Scientist: The target is a phosphopantetheine-binding protein from Streptomyces: MDDEPFFRLIIDMLDELQEAPNTVAALSDPVTGPDINLFDAGLLRSLTVVRLLRALEDHFDVRVPVEQYGMEAFFTLRSIREMMMPLLGAGKQADVK

The starting antibody Fv, numbered sequentially along each chain, is: VH: QVQLVQSGAEVKKPGSSVKVSCKASGGKSYDRFISWVRQAPGQGLEWMGWIIHIADLTNYAQKFQGRVIITADESSNTAYMELNSLKSEDTAVYYCAKKELAFLDIDGEHLIKASDIWGQGTMVTVSS VL: DIVLTQTPLSLPVSLGDQASISCRSSQSLLDSDGNTFLHWYLQKPGQSPKLLIYKVSNRASGVPDRFSGSGSGTDFTLKISRVEAEDLGVYFCSQVNENLILTFGAGTKLELK

A model of the two together, with the target as the first chain:
Amino acid sequence: MDDEPFFRLIIDMLDELQEAPNTVAALSDPVTGPDINLFDAGLLRSLTVVRLLRALEDHFDVRVPVEQYGMEAFFTLRSIREMMMPLLGAGKQADVK
Amino acid sequence: QVQLVQSGAEVKKPGSSVKVSCKASGGKSYDRFISWVRQAPGQGLEWMGWIIHIADLTNYAQKFQGRVIITADESSNTAYMELNSLKSEDTAVYYCAKKELAFLDIDGEHLIKASDIWGQGTMVTVSS
Amino acid sequence: DIVLTQTPLSLPVSLGDQASISCRSSQSLLDSDGNTFLHWYLQKPGQSPKLLIYKVSNRASGVPDRFSGSGSGTDFTLKISRVEAEDLGVYFCSQVNENLILTFGAGTKLELK
């Protein structure tokens, strides 16, 4: 499992949301980090999910339709990525050479 | 903080190409969501396209589709905009830009504020 | 394509005046949850543009509270309660649609009388 830059972005946002330093270090492990349950780990709760959502929307200028995805989309770095990529236009042929 | 530094001014002949660089410095993130905007002399702003490097996605304004190529080089923290088949109407200042967020804590209330960072601009002059 | 029409194109003021700039879109910018990606930029003479207001009414980091944005649907307004010398320049509105395609208004030049 590689160290994907999208996960780095989310980890940086999560780190900004924490009250204590060094609480996101486990998320950086490229093998286990992407599948850590963020709620079980205490890194997200209902209120901080709203802040993460706002950060994503403001960063990308994109609306996140949480009514379609539910809270499960925020369980892991991987599920957050899977939610966001279609909203950014993933699956289109974007490169022109 | 993060700065975007662009390559220097260029003078080009019609029919040629230009490749403008935009190097990020001072940042910790590999996030290269870079937009390219141009401004002809005395005119308004015109969006050309963006790259979301972390998603391997690019998108271009319809006007530039087929003539513009936006790329990024992660190892050098540099984005590029190449415009082909140049015409005199392409004379403009070319800007790169990205969004930045600030996470604030005011009296126990957690706030997020956006801001942006723009390169200094690159003048491209197309004349015979 | 969404067209943004700014009025006025030129706005002469005295320092200390209130100023009001309009941005009208060719189609509604309100989405199903009320999010509206309408932004305002200021470009001072010889400088790059800078984000001033995002999502209609949110001031960007470091922007003074004399700047306010409002509106909905197709009609949006930027207000400056007391114009200062550093506020002079060209104001642009912009929008981002659901496919992340951007357009800009033509600009409003705020200048001294």
């Amino acid at each position: 499992m590689d160290d994907e830059p999208f996960f780095r972005l989310i980890i940086d946002m999560l780190d900004e949301l924490q009250e204590a330093p060094n609480t996101v270090a486990a998320l950086s492990d490229p093998v286990t980090g992407p599948d850590i349950n963020l709620f079980d780990a205490g890194l997200l709760r209902s209120l901080t999910v709203v802040r993460l959502l706002r950060a994503l929307e403001d960063h990308f200028d994109v609306r996140v339709p949480v009514e379609q995805y539910g809270m499960e989309a925020f369980f892991t770095l991987r599920s957050i990525r899977e939610m966001m990529m279609p909203l950014l236009g993933a699956g289109k042929q974007a490169d022109v050479k | 903080q993060v700065q975007l530094v662009q390559s220097g001014a260029e003078v080009k002949k019609p029919g040629s190409s230009v490749k403008v660089s935009c190097k990020a410095s001072g940042g910790k993130s590999y996030d290269r969501f870079i937009s390219w905007v141009r401004q002809a002399p005395g005119q308004g702003l015109e969006w050309m396209g963006w790259i979301i490097h972390i998603a391997d996605l690019t998108n271009y304004a319809q006007k530039f589709q087929g003539r513009v190529i936006i790329t990024a080089d992660e190892s050098s923290n540099t984005a590029y905009m190449e415009l082909n088949s140049l015409k005199s109407e392409d004379t403009a200042v070319y800007y790169c830009a990205k969004k930045e967020l600030a996470f604030l804590d005011i009296d126990g209330e957690h706030l997020i504020k956006a801001s942006d960072i723009w390169g200094q601009g690159t003048m491209v002059t197309v004349s015979s | 394509d969404i067209v943004l029409t700014q009025t006025p194109l030129s706005l002469p003021v005295s320092l200390g005046d209130q100023a009001s700039i309009s941005c009208r879109s060719s189609q509604s910018l309100l989405d199903s949850d009320g999010n509206t990606f309408l932004h305002w930029y200021l470009q001072k003479p010889g400088q790059s543009p800078k984000l001033l207001i995002y999502k209609v009414s949110n001031r960007a980091s470091g922007v003074p509270d004399r700047f306010s944005g409002s509106g909905s649907g197709t009609d949006f307004t930027l207000k400056i309660s007391r114009v200062e010398a550093e506020d002079l320049g060209v104001y642009f509105c912009s929008q981002v649609n659901e496919n992340l395609i951007l357009t800009f208004g033509a600009g409003t030049k705020l200048e001294l009388k």

Colleague: Every structure and outcome here is a computed prediction, with no experiment behind it.

Scientist: Heavy Leu57, in CDR-H2, rests against the target's Leu88, Gly89 and Ala90. Is the Leu57Thr mutant a better binder than the starting design?

Colleague: Yes, it's predicted to be better, and it becomes the parent. Threonine stays against Gly89 and adds a hydrogen bond to the backbone of Leu88. The target's helix gives way to a loop here, and exposed backbone probably suits a small polar side chain.

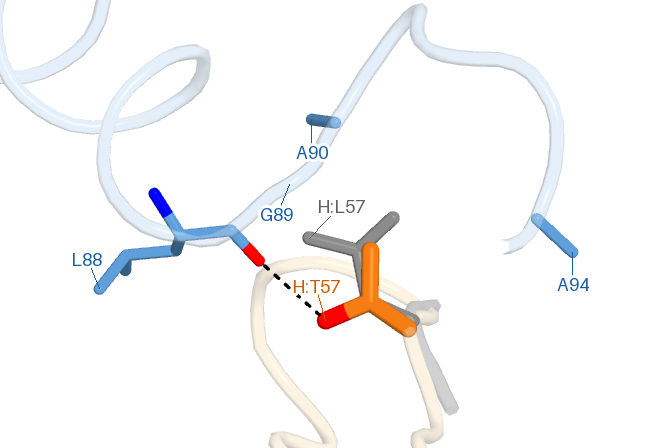
Heavy Leu57Thr beside target Leu88, Gly89 and Ala90, with the old side chain gray, the new one orange and target residues blue. Each close-up shows one of several predicted models, with close polar atoms joined by dashes; a bond that most other predictions lack is treated as absent in the text.

Scientist: Heavy Phe103, in CDR-H3, covers the target's Met13, Glu16, Leu17 and Ala55. Would Phe103Ile be a stronger or a weaker candidate?

Colleague: Weaker, the prediction suggests. Isoleucine reaches only Glu16, and nearby heavy Leu101 shifts from target Ala55 and Asp58 to Met13. The broad ring likely bridges target helices in a way that a shorter, branched side chain cannot.

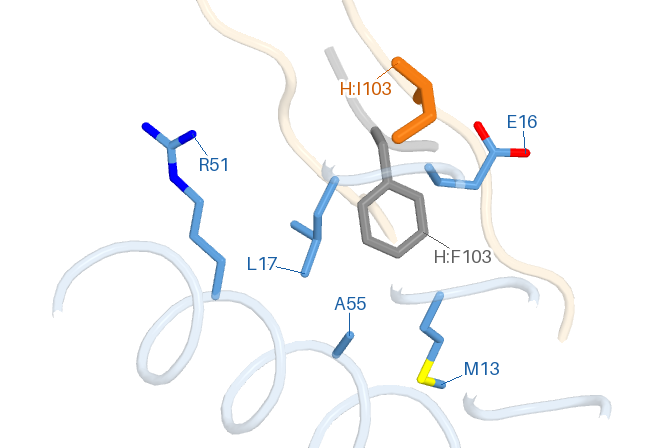
Heavy Phe103Ile with target Met13, Glu16, Leu17 and Ala55.

Scientist: Heavy Arg32, in CDR-H1, only grazes the target's Pro5. Can Arg32Gln out-bind the parent?

Colleague: No, it ties in the model, so the parent stands. Glutamine has no lasting contact with the target, and the arginine apparently had little to lose there.

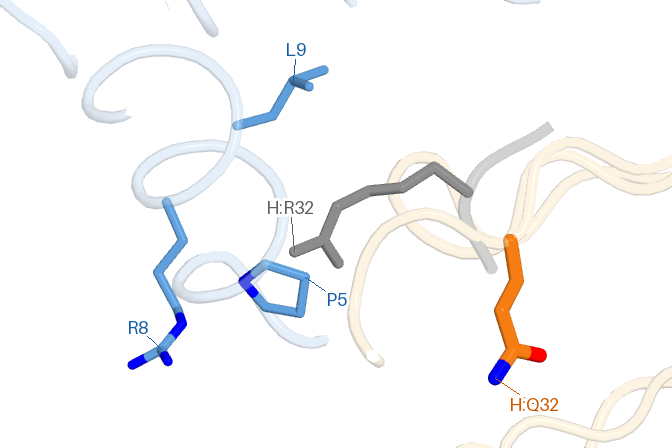
Heavy Arg32Gln near target Pro5, Arg8 and Leu9.

Scientist: Heavy Ile54, in CDR-H2, lies against the target's Pro5, Phe6 and Phe60. Give me a call on Ile54Phe: keep, cut or indifferent?

Colleague: Indifferent; predicted binding is flat, and isoleucine stays. The ring retains those partners and extends to Met85 and Leu88, while heavy Ala55 loses its contact with Leu88. This hydrophobic patch seems to accept extra bulk without rewarding it.

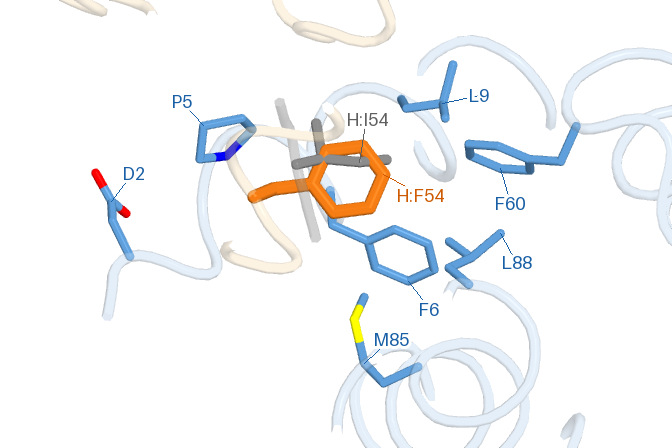
Heavy Ile54Phe among target Pro5, Phe6, Phe60, Met85 and Leu88.

Scientist: Back to heavy Arg32 and its faint contact with target Pro5. Does Arg32Leu make a better binder than the parent?

Colleague: Yes, it's computed to be better, and it is carried forward. The contacts don't explain why, since leucine has no stable partner on the target. Removing the charge can't be the whole answer, because glutamine does that too. Leucine might help shape its own loop, but that is a guess.

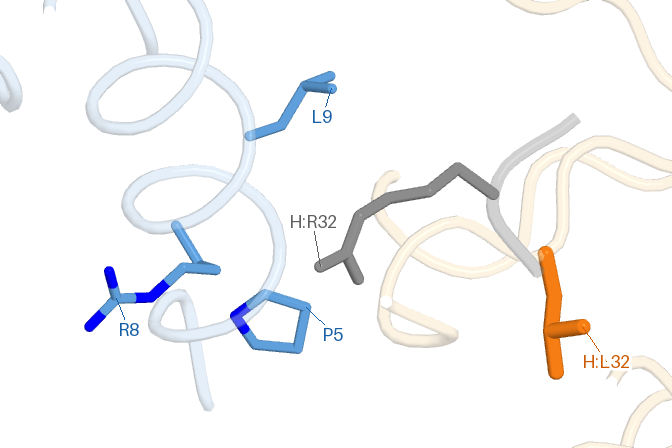
Heavy Arg32Leu near target Pro5, Arg8 and Leu9.

Scientist: Heavy Ala55, in CDR-H2, touches the target's Leu88. Is Ala55Leu a stronger or a weaker candidate?

Colleague: Far weaker, by prediction, so alanine stays. The model can no longer place the antibody reliably, which leaves no new contacts to read. Alanine may let this loop sit close to the target in a way leucine disturbs.

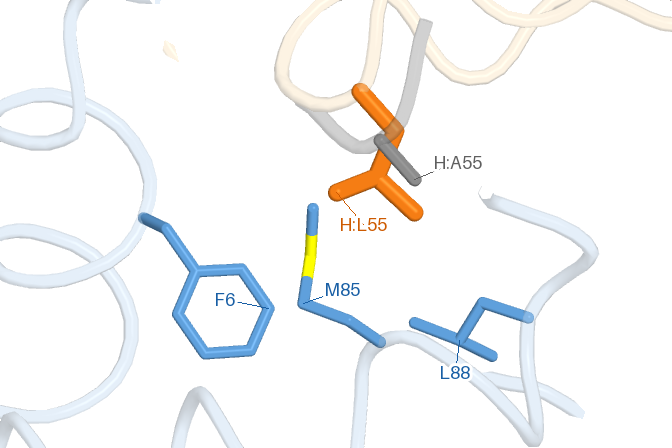
Heavy Ala55Leu with target Phe6, Met85 and Leu88.

Scientist: Heavy Ile52, in the same loop, also leans on target Leu88. Can Ile52Trp out-bind the parent?

Colleague: No, it's predicted to fall far short, and no dependable binding arrangement emerges. Tryptophan's large, rigid ring system may not fit where isoleucine does, though that can't be checked without a trustworthy structure.

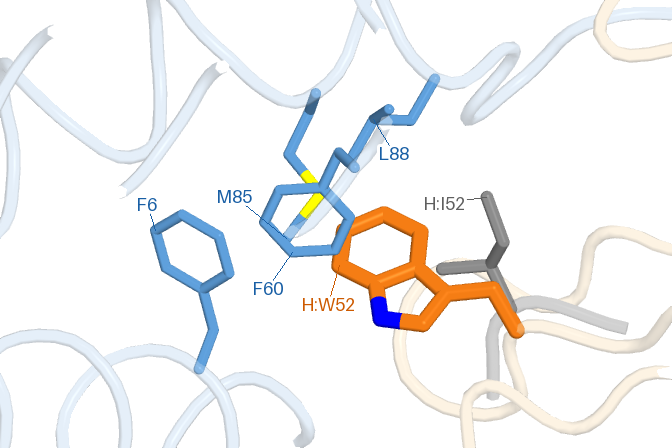
Heavy Ile52Trp with target Phe6, Phe60, Met85 and Leu88.

Scientist: Heavy Leu101, in CDR-H3, nestles against the target's Ala55, Asp58 and His59. Keep, cut or indifferent on Leu101Val?

Colleague: Cut; modelled binding worsens. Valine still meets Asp58 and His59 but no longer reaches Ala55. It is a carbon shorter and branches next to the backbone, so it probably covers this face of the helix less well.

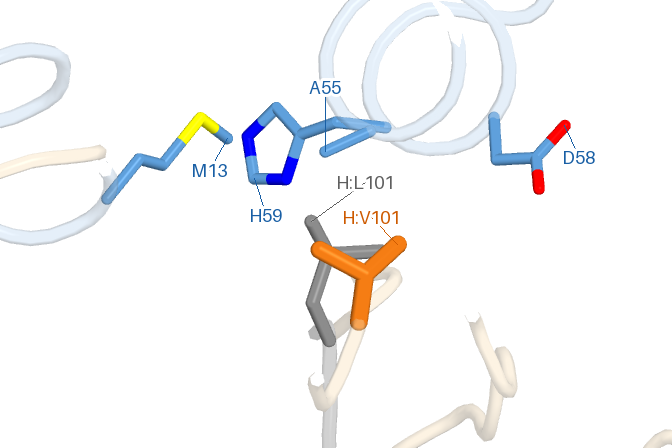
Heavy Leu101Val with target Ala55, Asp58 and His59.

Scientist: In the current parent, heavy His110 of CDR-H3 hydrogen-bonds to the target's Glu19 and lies along its Arg51. Is the His110Leu mutant a better binder?

Colleague: No, they're predicted to be on par, and histidine stays. Leucine gives up the hydrogen bond, keeps Arg51 and picks up Leu17. A polar contact seems to be exchanged for a hydrophobic one of similar worth.

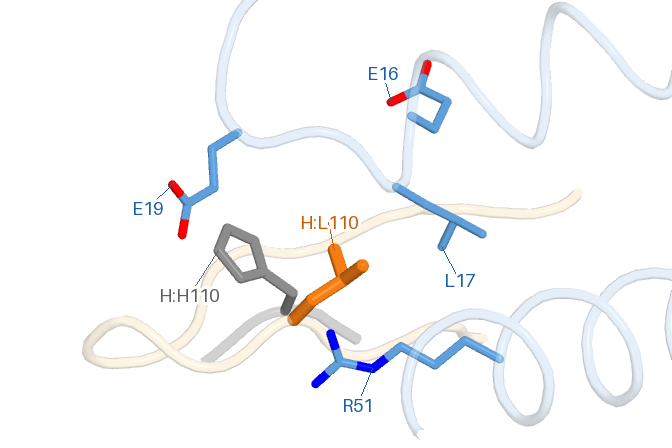
Heavy His110Leu with target Leu17, Glu19 and Arg51.

Scientist: Take heavy Ala55 again, next to target Leu88. Would Ala55Phe be a stronger or a weaker candidate?

Colleague: Weaker, it seems from the model. The ring touches Phe6, Arg81 and Met85 as well as Leu88, yet that wider reach doesn't pay. Both larger residues lose to alanine, which suggests the loop prefers something small here. Size alone can't explain why leucine fares worse than phenylalanine, though.

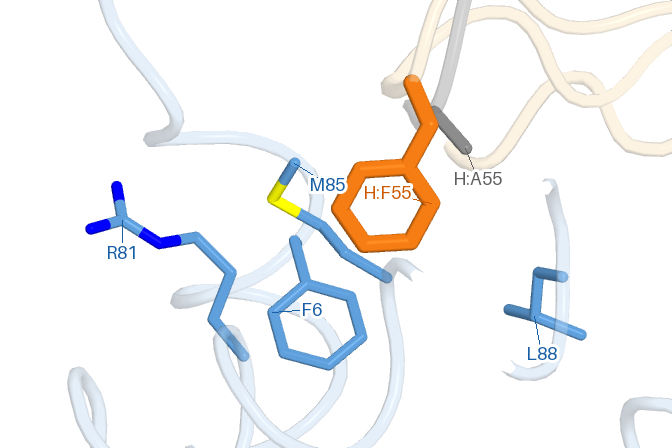
Heavy Ala55Phe with target Phe6, Arg81, Met85 and Leu88.

Scientist: Heavy Ile54 still sits against target Pro5, Phe6 and Phe60. Can Ile54Arg out-bind the parent?

Colleague: No, it falls far short in the prediction, and the docking becomes unreliable. The patch tolerates phenylalanine, so charge is a likelier culprit than bulk. The target's acidic Asp2, Asp3 and Glu4 are nearby, but they apparently don't compensate for putting a charged group on a hydrophobic surface.

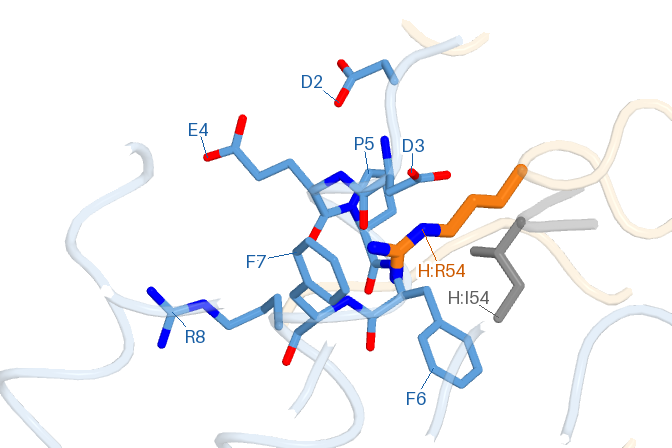
Heavy Ile54Arg laid onto the parent's pose, near target Asp2, Glu4, Pro5 and Phe6.

Scientist: Light Val96, in CDR-L3, presses against the target's Asp61. What's your call on Val96Ala?

Colleague: Cut; binding is expected to worsen. Alanine hardly reaches Asp61. Valine's methyl groups probably fill the space beside that aspartate and help hold it against its polar partners on the antibody.

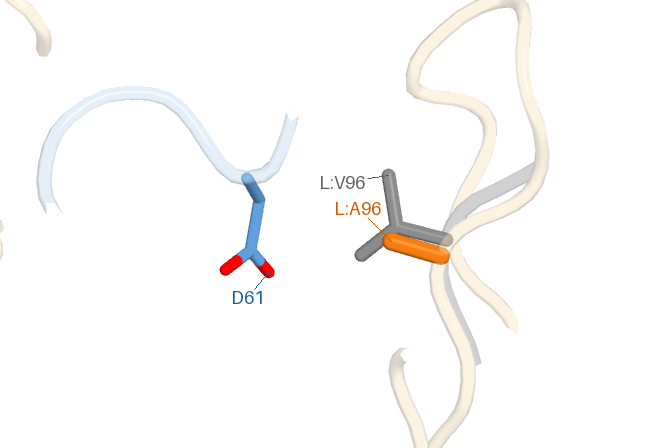
Light Val96Ala beside target Asp61.

Scientist: Heavy Lys99, in CDR-H3, forms a salt bridge with target Asp61, hydrogen-bonds to the backbone of Asp58 and touches His59. Is Lys99Arg a better binder than the parent?

Colleague: Yes, it's modelled as better, and it becomes the parent. Arginine keeps all those interactions, and its broad guanidinium group may serve the carboxylate and the backbone together more easily. New hydrogen bonds also appear from light Ser32 to target Arg63 and from light Asn35 to target Glu57, so some of the gain could be indirect.

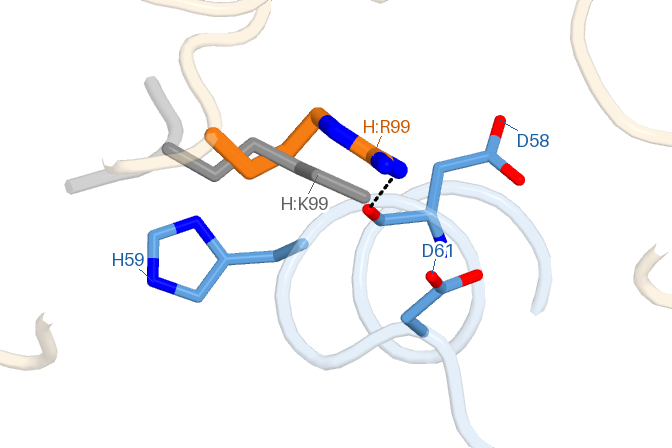
Heavy Lys99Arg with target Asp58, His59 and Asp61.

Scientist: Light His39, in CDR-L1, touches that same target Asp61 and hydrogen-bonds to it. Would His39Arg be stronger or weaker?

Colleague: Much weaker, according to the prediction. Arginine does form a salt bridge with Asp61, but the new hydrogen bonds from light Ser32 and Asn35 disappear. With heavy Arg99 already on that aspartate, another long, positive side chain may crowd the site and displace the light-chain loop.

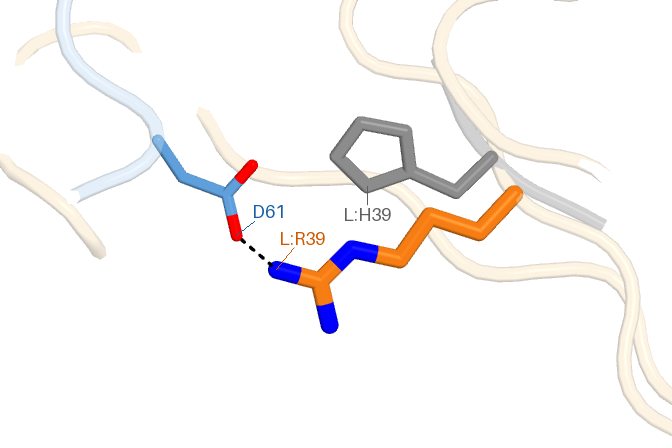
Light His39Arg beside target Asp61.

Scientist: Heavy Arg99 now engages target Asp61, His59 and the backbone of Asp58. Can Arg99Gln out-bind the parent?

Colleague: No, it's computed to fall far short, with no credible placement on the target. Glutamine can donate hydrogen bonds, but it is shorter and neutral. Since lysine and arginine both support a modelled complex, a positive charge that reaches Asp61 looks central.

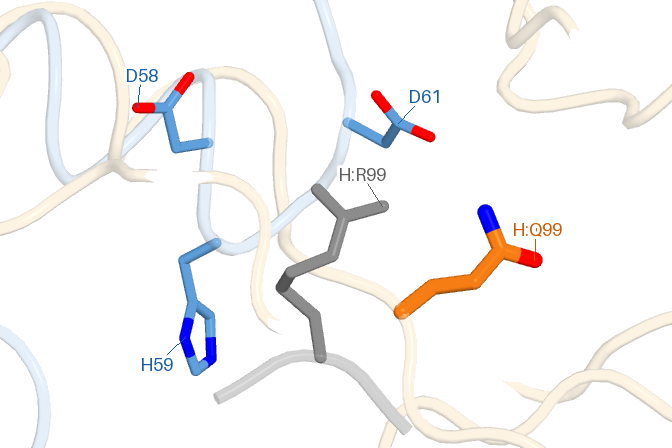
Heavy Arg99Gln laid onto the parent's pose, with target Asp58, His59 and Asp61.

Scientist: What about Ile54Val in the heavy chain, where isoleucine meets target Pro5, Phe6 and Phe60? Keep, cut or indifferent?

Colleague: Keep; predicted binding improves, and this is the new parent. Valine holds those contacts and adds Leu9, while heavy Lys28 comes against target Asp12. A compact hydrophobic residue may let the heavy chain settle closer. That fits with phenylalanine bringing no gain and arginine doing badly.

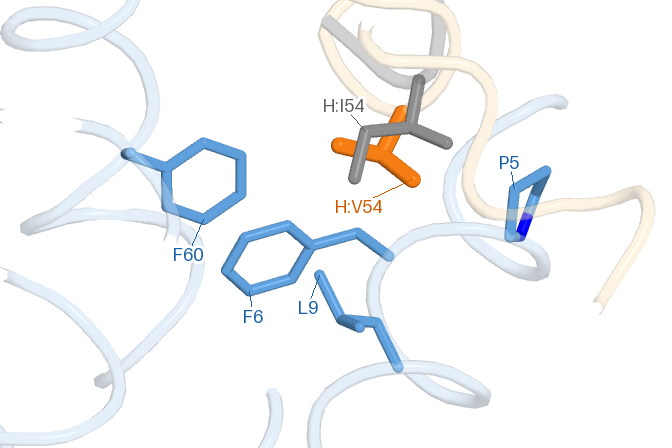
Heavy Ile54Val with target Pro5, Phe6, Leu9 and Phe60.

Scientist: Heavy Asp116, in CDR-H3, makes no consistent contact with the target. Is Asp116Glu a better binder?

Colleague: No, the prediction puts them on par, so aspartate stays. Glutamate doesn't engage the target either. Keeping the charge and adding a little length probably matters little away from the interface.

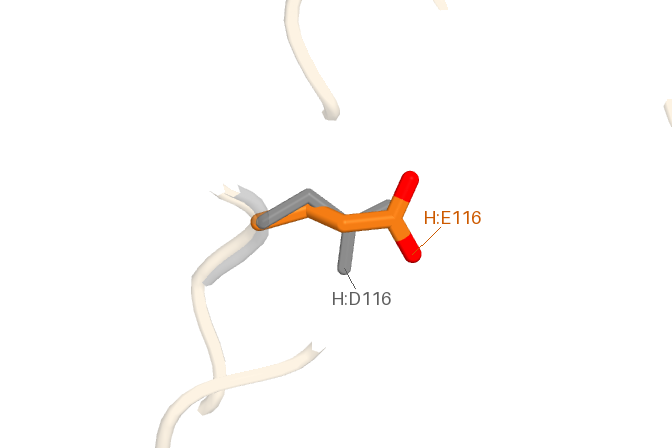
Heavy Asp116Glu, with no target residue close enough to be drawn.

Scientist: Heavy His53, in CDR-H2, just brushes the target's Pro5. Would His53Phe be a stronger or a weaker candidate?

Colleague: Far weaker, the model suggests, and it finds no convincing complex. So slight a contact doesn't explain the loss. Histidine's polar ring may support the loop that presents heavy Ile52 and Val54, but that is an inference.

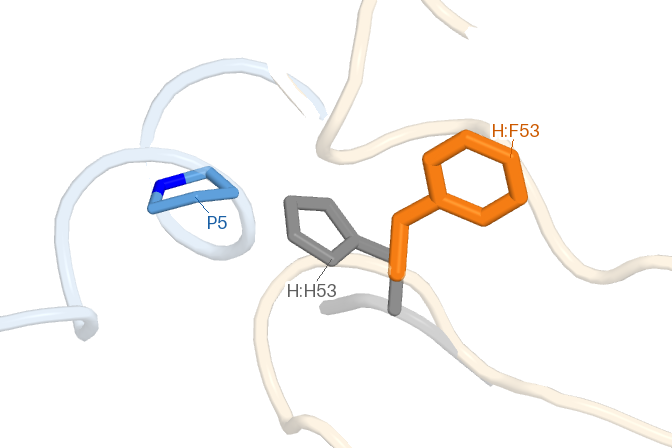
Heavy His53Phe laid onto the parent's pose, near target Pro5.

Scientist: Which design comes out best overall?

Colleague: The one with the heavy-chain replacements Leu57Thr, Arg32Leu, Lys99Arg and Ile54Val, and an unchanged light chain. It is predicted to bind far better than the starting design, with a confidently modelled interface.

Its sequence is: VH: QVQLVQSGAEVKKPGSSVKVSCKASGGKSYDLFISWVRQAPGQGLEWMGWIIHVADTTNYAQKFQGRVIITADESSNTAYMELNSLKSEDTAVYYCAKRELAFLDIDGEHLIKASDIWGQGTMVTVSS VL: DIVLTQTPLSLPVSLGDQASISCRSSQSLLDSDGNTFLHWYLQKPGQSPKLLIYKVSNRASGVPDRFSGSGSGTDFTLKISRVEAEDLGVYFCSQVNENLILTFGAGTKLELK

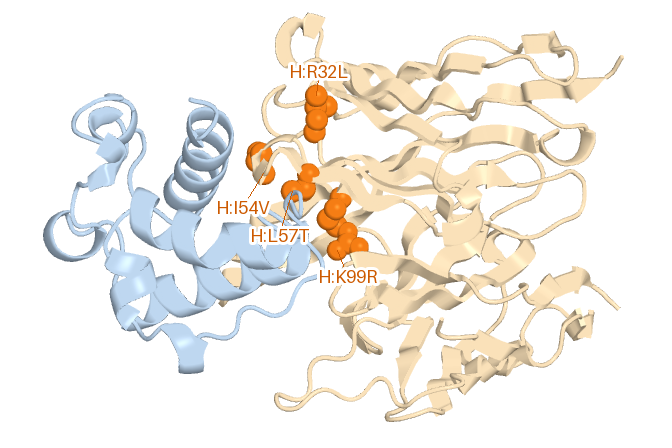
The whole final complex, with the target pale blue, the binder pale orange and the side chains that differ from the start as orange spheres.

Scientist: So what does this target want from a binder?

Colleague: The predictions favor a polar anchor flanked by well-fitted hydrophobic contacts. The anchor is target Asp61. It wants a positive residue at heavy 99, preferably arginine, which also bonds to the backbone of target Asp58. Light His39 supplies a hydrogen bond to Asp61, and light Val96 fills in beside it.

On one flank, the patch around target Pro5, Phe6, Leu9, Phe60 and Leu88 favors modest hydrophobic side chains: heavy Ile52, Val54 and Ala55. Heavy Thr57 offers a hydrogen bond to the target's backbone at its edge. On the other flank, the helices bearing target Leu17 and Ala55 favor more reach, from the ring of heavy Phe103 and the length of heavy Leu101. Heavy 110 accepts histidine or leucine, and leucine is preferred at heavy 32 for unclear reasons.

The predictions argue against enlarging heavy 52 or 55, putting arginine at heavy 54 or light 39, neutralizing heavy 99, and shortening heavy 101, heavy 103 or light 96. They also favor keeping heavy His53, although it scarcely meets the target.